# A nanobody against a DUF2188 protein

The surface we are looking at is made mostly of strands and the loops beside them, with aromatic and aliphatic side chains lying among charged ones. It belongs to our target, a DUF2188 domain-containing protein from a Thermoleophilaceae bacterium.

Here is the target: MKAQTTLIYFGGSDTDPVWVNGTPEDIGASIQEASRARELLNASSPRGLDVRINPERVTFIRAGKDVEVPE

And here is the starting nanobody: QVQLQESGGGLVQAGGSLRLSCAASGSLFRKHEIGWYRQAPGKQRELVAAIASVGIPMYANSVKGRFTISRDNAANTVYLQMNSLKPEDTAVYYCNVYRRDESGDTTDYWGQGTQVTVSS

Predicted structure:
């Protein structure tokens, strides 16, 4: 079974995006909500790590590759 | 071209602390996500912490609150501060440079590893 992921881009040259679980639609909504609340976005990476994202630093997002979800 | 060298491993009593360092050569160190994996005997290598090129740290639940990853881009070095160590943290710890292109294809570069042993 596959699940959708999102790539989150930040400003600045020479940086890779941050890869997180969730659809671009859901992540985009979460970024907007975190920004309105002046809070960090809590997300997880497909590799099983927790990540906290400053929504004010996000420039754009796009779909990442789907990942295999264990049973 | 990236070459990685870990240091700071050793023997420590449970509850103690160690600080691992990963020094990298190459001009592109700051552009990539740097991670720490560990592998205990008979187990699969597991990712325990990573730090994005923009400085965002990420942790596995098993080490959250005990380990802190940081990077010093001027020194081309990533650190893993390990506090409240437990015998189950005993493993060889590997530094990893993880590159993902825009199409999602990935490349990994690995260090040689440093042994951490936590005695009860």
């Amino acid at each position: 079974m596959k699940a959708q992921t999102t790539l989150i881009y930040f400003g600045g040259s020479d940086t890779d995006p941050v890869w997180v679980n969730g659809t671009p639609e859901d992540i985009g909504a979460s970024i907007q909500e975190a920004s309105r609340a002046r809070e960090l976005l809590n997300a997880s990476s497909p590799r099983g790590l927790d990540v906290r994202i400053n929504p004010e630093r996000v420039t754009f997002i796009r779909a990442g590759k789907d990942v295999e979800v264990p049973e | 071209q990236v070459q990685l060298q870990e240091s700071g491993g050793g023997l420590v009593q449970a509850g103690g602390s160690l600080r691992l360092s990963c020094a990298a050569s190459g001009s592109l160190f700051r552009k990539h996500e740097i991670g720490w994996y560990r592998q205990a005997p008979g187990k699969q290598r597991e990712l325990v912490a990573a730090i994005a090129s923009v400085g965002i740290p990420m942790y596995a639940n098993s080490v959250k609150g005990r380990f802190t990853i940081s990077r010093d881009n001027a020194a081309n070095t990533v650190y893993l501060q390990m506090n409240s160590l437990k015998p189950e943290d005993t493993a060889v710890y590997y530094c990893n440079v993880y590159r993902r292109d825009e199409s999602g294809d990935t490349t990994d570069y690995w260090g040689q590893g440093t042994q951490v042993t936590v005695s009860s």

Every verdict on binding came from scoring interfaces in predicted structures, so neither structures nor outcomes were measured. Numbering runs sequentially along each chain, without an antibody scheme. All substitutions were in the binder's recognition loops, CDR1 to CDR3, and each mutant was compared with its parent sequence, the best design up to that point.

## CDR2 and its neighbouring loops

Under Y59F in CDR2 and E102P in CDR3, predicted affinity held about steady. The starting design had no reliable placement on the target. In the mutant, F59 made a backbone-to-backbone hydrogen bond with target D50, while P102 found no lasting partner. That bond brought no clear advantage, and the parent sequence stayed.

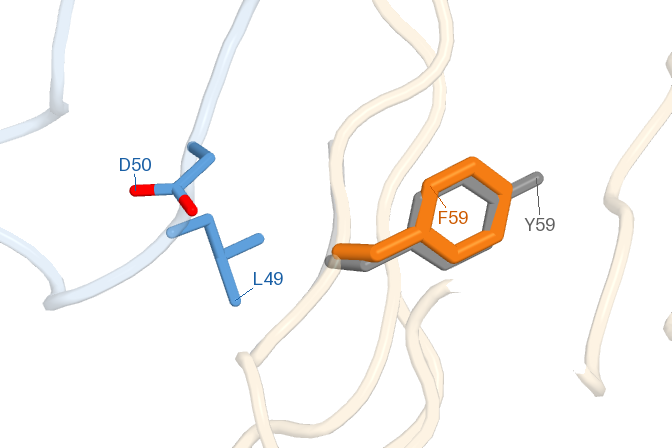
Y59F beside target L49 and D50, with the old side chain gray, the new one orange and target residues blue. Here and below, any dashes link polar atoms that lie close in one sampled model; the description keeps to bonds found in a majority of the models.

Judged against the parent sequence, A50I and I56S in CDR2 conferred diminished binding in the prediction. One added hydrophobic bulk and the other removed it, but neither design docked convincingly, so contacts could not explain the loss.

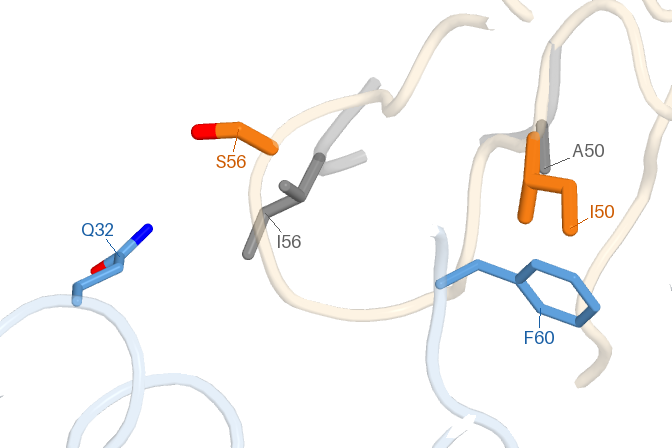
I56S and A50I with target Q32 and F60, the old binder laid onto the new pose.

K31F in CDR1 and M58F in CDR2 were expected to leave the nanobody binding less tightly. Aromatic rings replaced flexible side chains, and the binder's position remained uncertain.

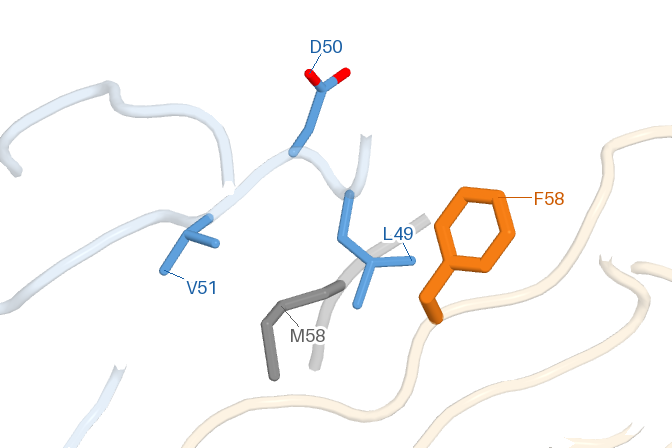
M58F with target L49, D50 and V51.

Pairing Y59F with R99E in CDR3 greatly stabilized the modelled complex, and this mutant became the parent sequence. Yet F59 only grazed target L49, and E99 held no steady contact. Since Y59F had brought no gain alongside E102P, we might suspect the charge reversal at 99, perhaps acting through loop shape, but neither substitution was tested alone.

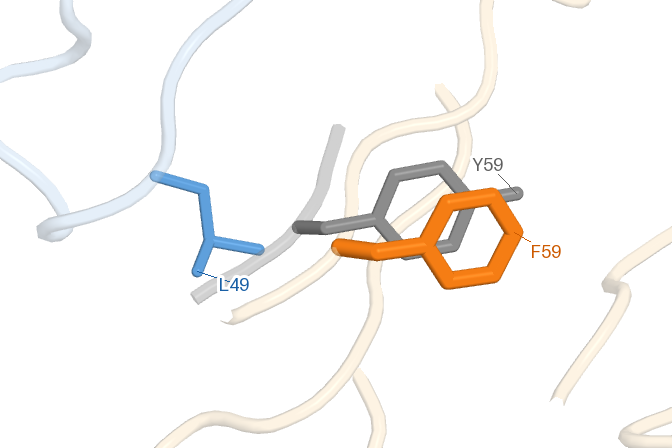
Y59F with target L49.

## CDR1, CDR3 and the target's charged loops

Under E33S in CDR1 and E102P, computed affinity went down sharply. E33 had brushed target R47, whereas S33 hydrogen-bonded to target D16, and P102 stayed unengaged. Binder T106 gained a hydrogen bond to target R47, but binder K31 and S53 lost contacts along target D14 to D16. Those losses may have outweighed the new bonds.

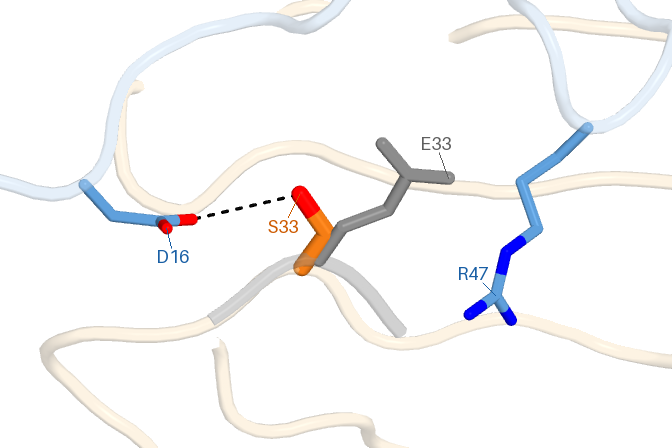
E33S with target D16 and R47.

Compared with the parent sequence, K31R in CDR1 with R100G and D108E in CDR3 gave much poorer predicted binding. K31 had rested on target D14 and shared a backbone hydrogen bond with target D16. R100 had lain against target W19, and D108 had formed a salt bridge with target R47. Although both 31 and 108 kept their charge, the mutant could not be placed reliably.

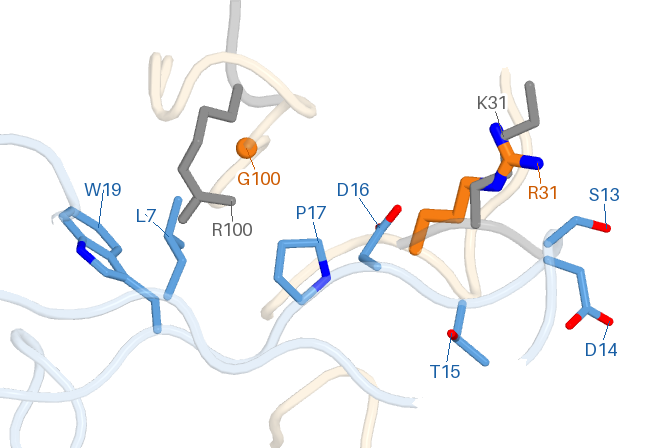
K31R and R100G with target D14, D16, W19 and nearby residues.

R30D in CDR1, with T106M and D108Q in CDR3, left the modelled binder holding on far less tightly. R30 had skimmed target D14, so an aspartate there could have met repulsion. T106 had leaned on target W19, and glutamine at 108 lacked the charge that had paired with target R47. No trustworthy pose emerged to separate these possibilities.

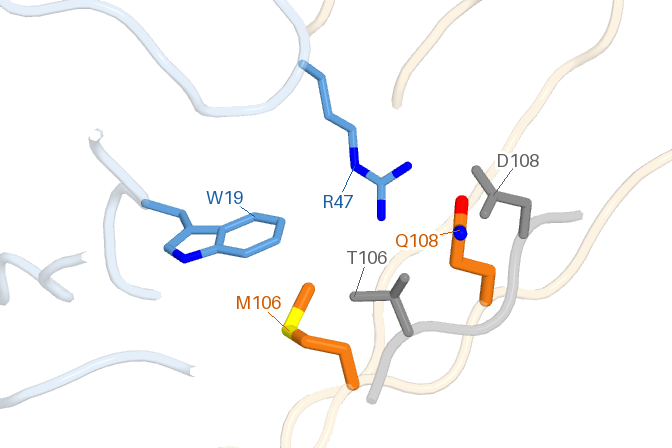
T106M and D108Q with target W19 and R47.

The predicted outcome of K31Y, with Y98D and S103W in CDR3, was a severely destabilized complex with no settled geometry. Y98 had sat against target W19 and R47, a broad contact that a small aspartate would struggle to replace. S103 had only just reached target K65, while K31 had helped hold the target's D14 loop.

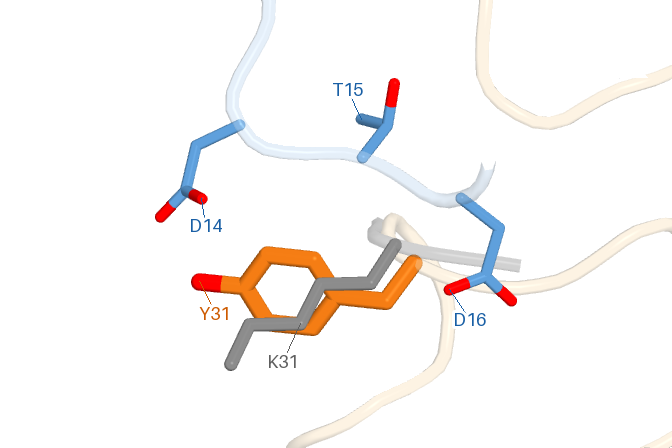
K31Y with target D14, T15 and D16.

Under K31Y and D108E, predicted affinity again fell steeply, and the docking became uncertain. Tyrosine removed a positive charge beside the target's acidic D14 and D16, while glutamate lengthened the side chain that had bridged to target R47. Either could have been responsible.

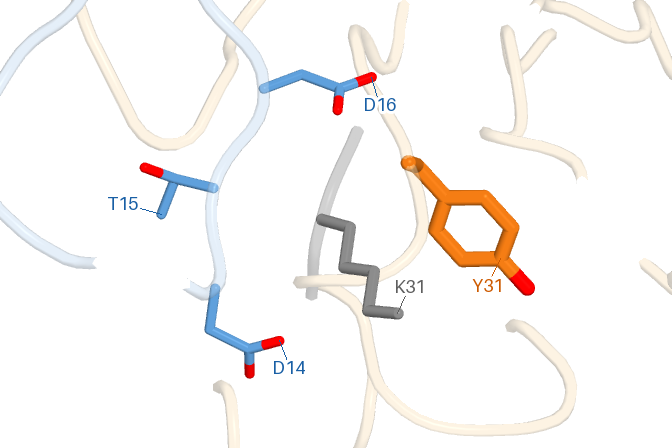
K31Y with target D14, T15 and D16, the mutant laid onto the earlier design's pose.

## CDR2 and CDR3, from target F10 to K65

Against the parent sequence, S53G in CDR2 with S103N and G104A in CDR3 conferred greatly diminished binding in the model. S53 had touched target T15 and hydrogen-bonded to the backbone of target D16, whereas the other two had merely grazed target K65. Losing the hydroxyl at 53 was a plausible cause, though the mutant offered no dependable structure to check.

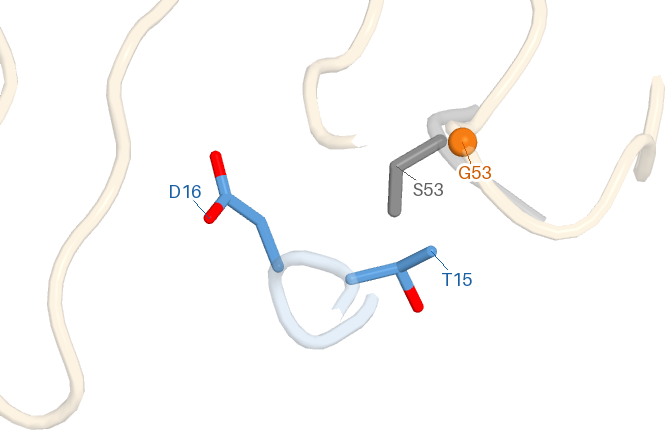
S53G with target T15 and D16.

I56L in CDR2, with G104L and D105N in CDR3, was predicted to leave binding far weaker. Position 56 moved from target F10 to V51, and L104 settled against target L7, R62, G64 and K65. However, the salt bridge from 105 to target K65 became a hydrogen bond, and binder Y98, R100 and T106 all came off target W19. The new packing apparently could not repay those losses.

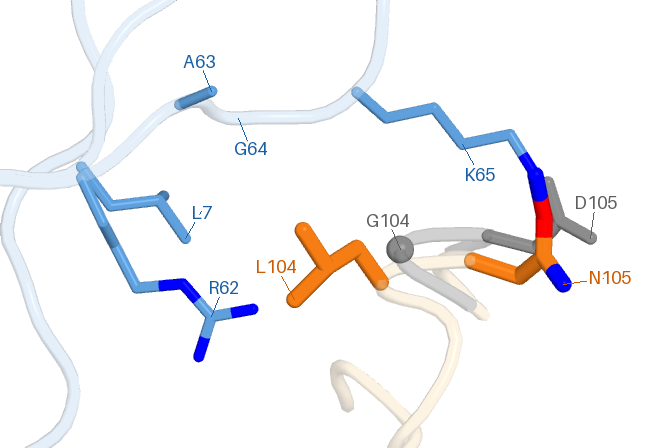
G104L and D105N with target L7 and R62 through K65.

Together, A50V and D105I strongly destabilized the computed complex, leaving its arrangement unclear. A50 had made only glancing contact with target L49, but D105 had lain against target K65 in a salt bridge. Isoleucine could offer that lysine no countercharge.

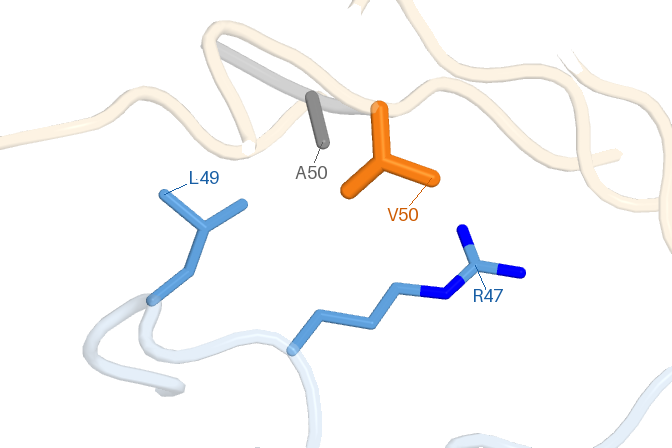
A50V with target R47 and L49.

Under R100N, S103R and D105E, all in CDR3, expected affinity dropped a long way, and no convincing pose remained. Asparagine shortened the side chain that had covered target W19. Arginine added positive charge near target K65, and glutamate changed the reach of that lysine's salt-bridge partner.

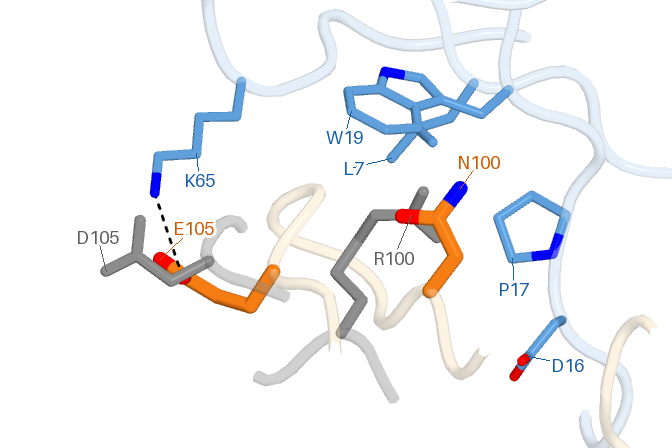
R100N and D105E with target W19, K65 and nearby residues.

Relative to the parent sequence, I56K and D108Q gave much weaker predicted binding, with no clear placement. A charged lysine replaced the isoleucine resting on target F10, and the acid facing target R47 became neutral. A hydrophobic contact and an ion pair were therefore put at risk together.

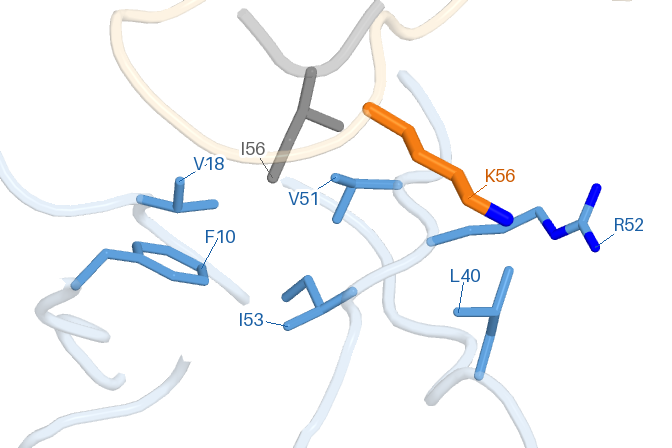
I56K with target F10, V18, V51 and nearby residues, the mutant laid onto the earlier design's pose.

A52F and I56P in CDR2 were expected to loosen binding greatly. A52 had lightly touched target V18, where a ring may not have fitted, and proline may have distorted the loop at target F10. The mutant's pose was too uncertain to tell.

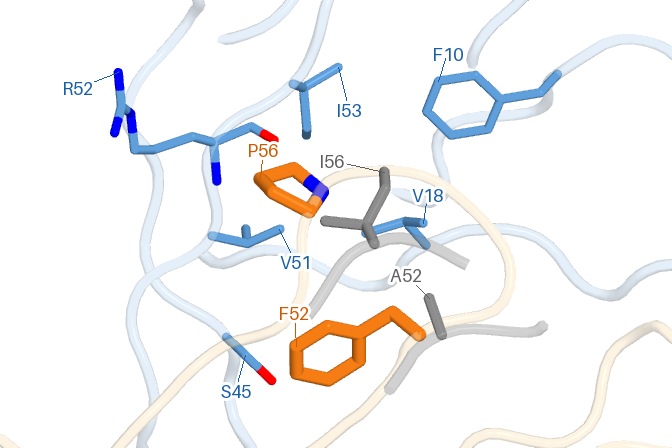
I56P and A52F with target F10, V18 and nearby residues, the mutant laid onto the earlier design's pose.

The modelled outcome of M58H in CDR2 and T106I in CDR3 was a much less stable complex, again without a reliable pose. M58 had lain across target L49 and V51, an oily patch likely to suit methionine better than polar histidine. T106I also changed a contact with target W19, so the blame could not be assigned.

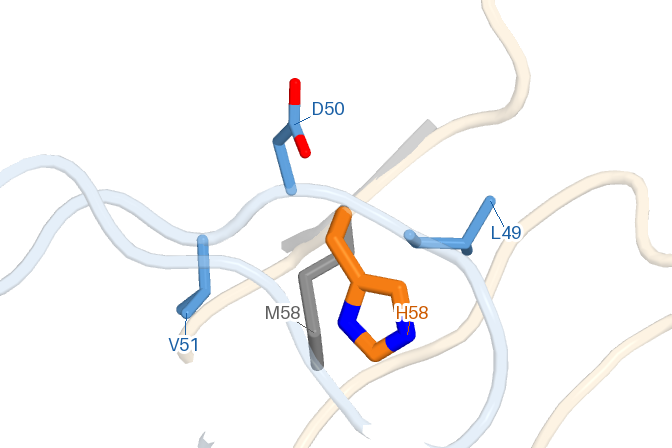
M58H with target L49, D50 and V51, the mutant laid onto the earlier design's pose.

## CDR3 around target D16 and R47

Under E33S, R100G and E102P, predicted affinity went up, and all three joined Y59F and R99E in the parent sequence. The pose shifted. S33 and the backbone of G100 hydrogen-bonded to target D16, while P102 met target K65 and W19, the ring R100 had covered. Binder F59 gained a backbone bond with target D50, and binder Y98 reached target L49. In exchange, binder K31 and S53 lost contacts along target D14 to D16, and binder E99 came close to the like-charged target D16.

Remember that E33S and E102P had fared far worse on the same parent without R100G. The glycine made the difference here, perhaps by freeing the loop and making room for proline on target W19. It had brought no such rescue alongside K31R and D108E.

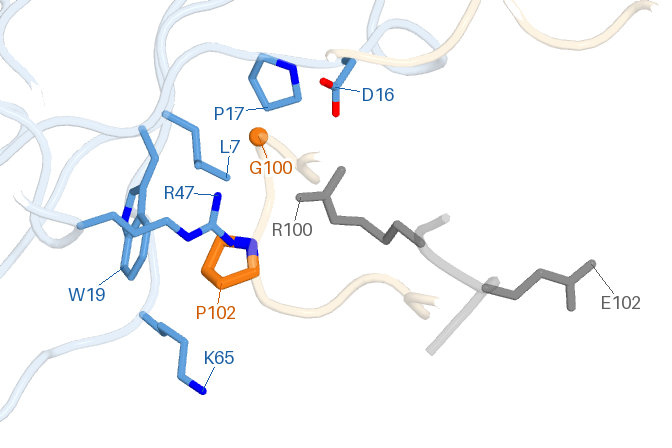
R100G and E102P with target D16, W19, K65 and nearby residues, the old binder laid onto the new pose.

Judged against this new parent sequence, S53G in CDR2 and D101L in CDR3 conferred greatly reduced binding in the prediction. S53 had by now hardly touched target D16, but D101 had nestled against target L7 and P17 and formed a salt bridge with target R62. L101 lay on target D16 instead, and binder S33 and G100 lost their hydrogen bonds to that residue. Gains elsewhere, including binder K31's restored backbone bond, did not compensate. The lost aspartate seemed the likelier cause, though it was not isolated.

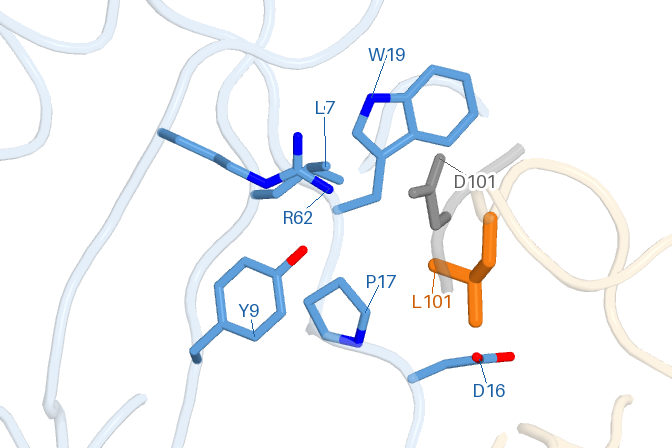
D101L with target L7, D16, P17, R62 and nearby residues.

Y98I and G104R in CDR3 were predicted to leave the nanobody binding more tightly, and both were kept. I98 stayed against target R47 but gave up target L49, and R104, like the glycine before it, had no steady partner. Binder S33 added a backbone hydrogen bond to target D16. The smaller residue at 98 may have let the loops settle, but the contacts did not establish which substitution helped.

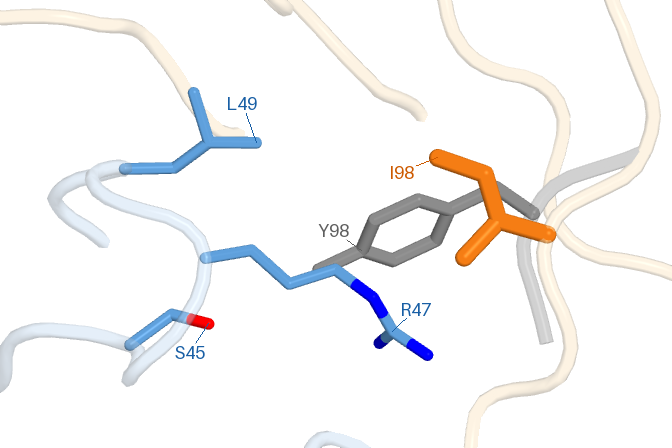
Y98I with target S45, R47 and L49.

## The whole interface

That mutant was the best design overall, with far better predicted binding than the start. It carried E33S, Y59F, Y98I, R99E, R100G, E102P and G104R.

Here is its sequence: QVQLQESGGGLVQAGGSLRLSCAASGSLFRKHSIGWYRQAPGKQRELVAAIASVGIPMFANSVKGRFTISRDNAANTVYLQMNSLKPEDTAVYYCNVIEGDPSRDTTDYWGQGTQVTVSS

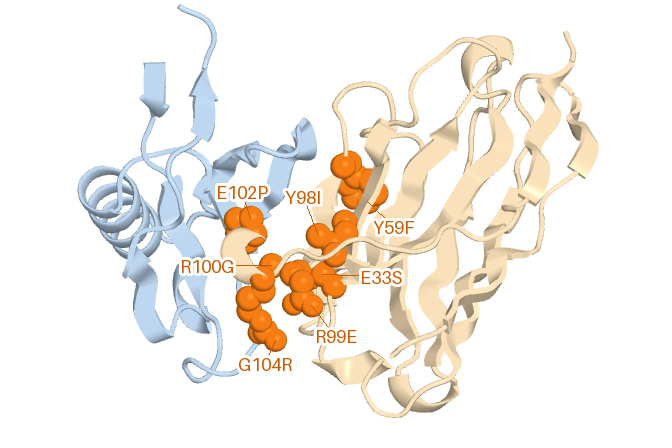
The final complex, with the target pale blue, the binder pale orange and side chains that differ from the start as orange spheres.

So what did the predictions favor against this target? In CDR2, they favored hydrophobic side chains, with V54 and I56 on target F10 and M58 on target L49 and V51. Framework L47 extended that patch, while binder F59's backbone and framework K64's positive charge held target D50.

Around target D16, they favored a small hydrogen-bonding residue at binder position 33, combined with glycine at 100 and with proline at 102 against target W19. Acids at binder 101 and 105 paired with target R62 and R47, respectively, and aliphatic I98 lay against the latter. Glutamate at 99 came with a large gain that its contacts did not explain.

The predictions disfavored mutants that put polar or charged residues on the hydrophobic CDR2 patch, or traded salt-bridging acids for neutral side chains. Those changes always came in combinations, and the same substitutions could lose in one setting and win in another, so each is best judged together with its neighbours.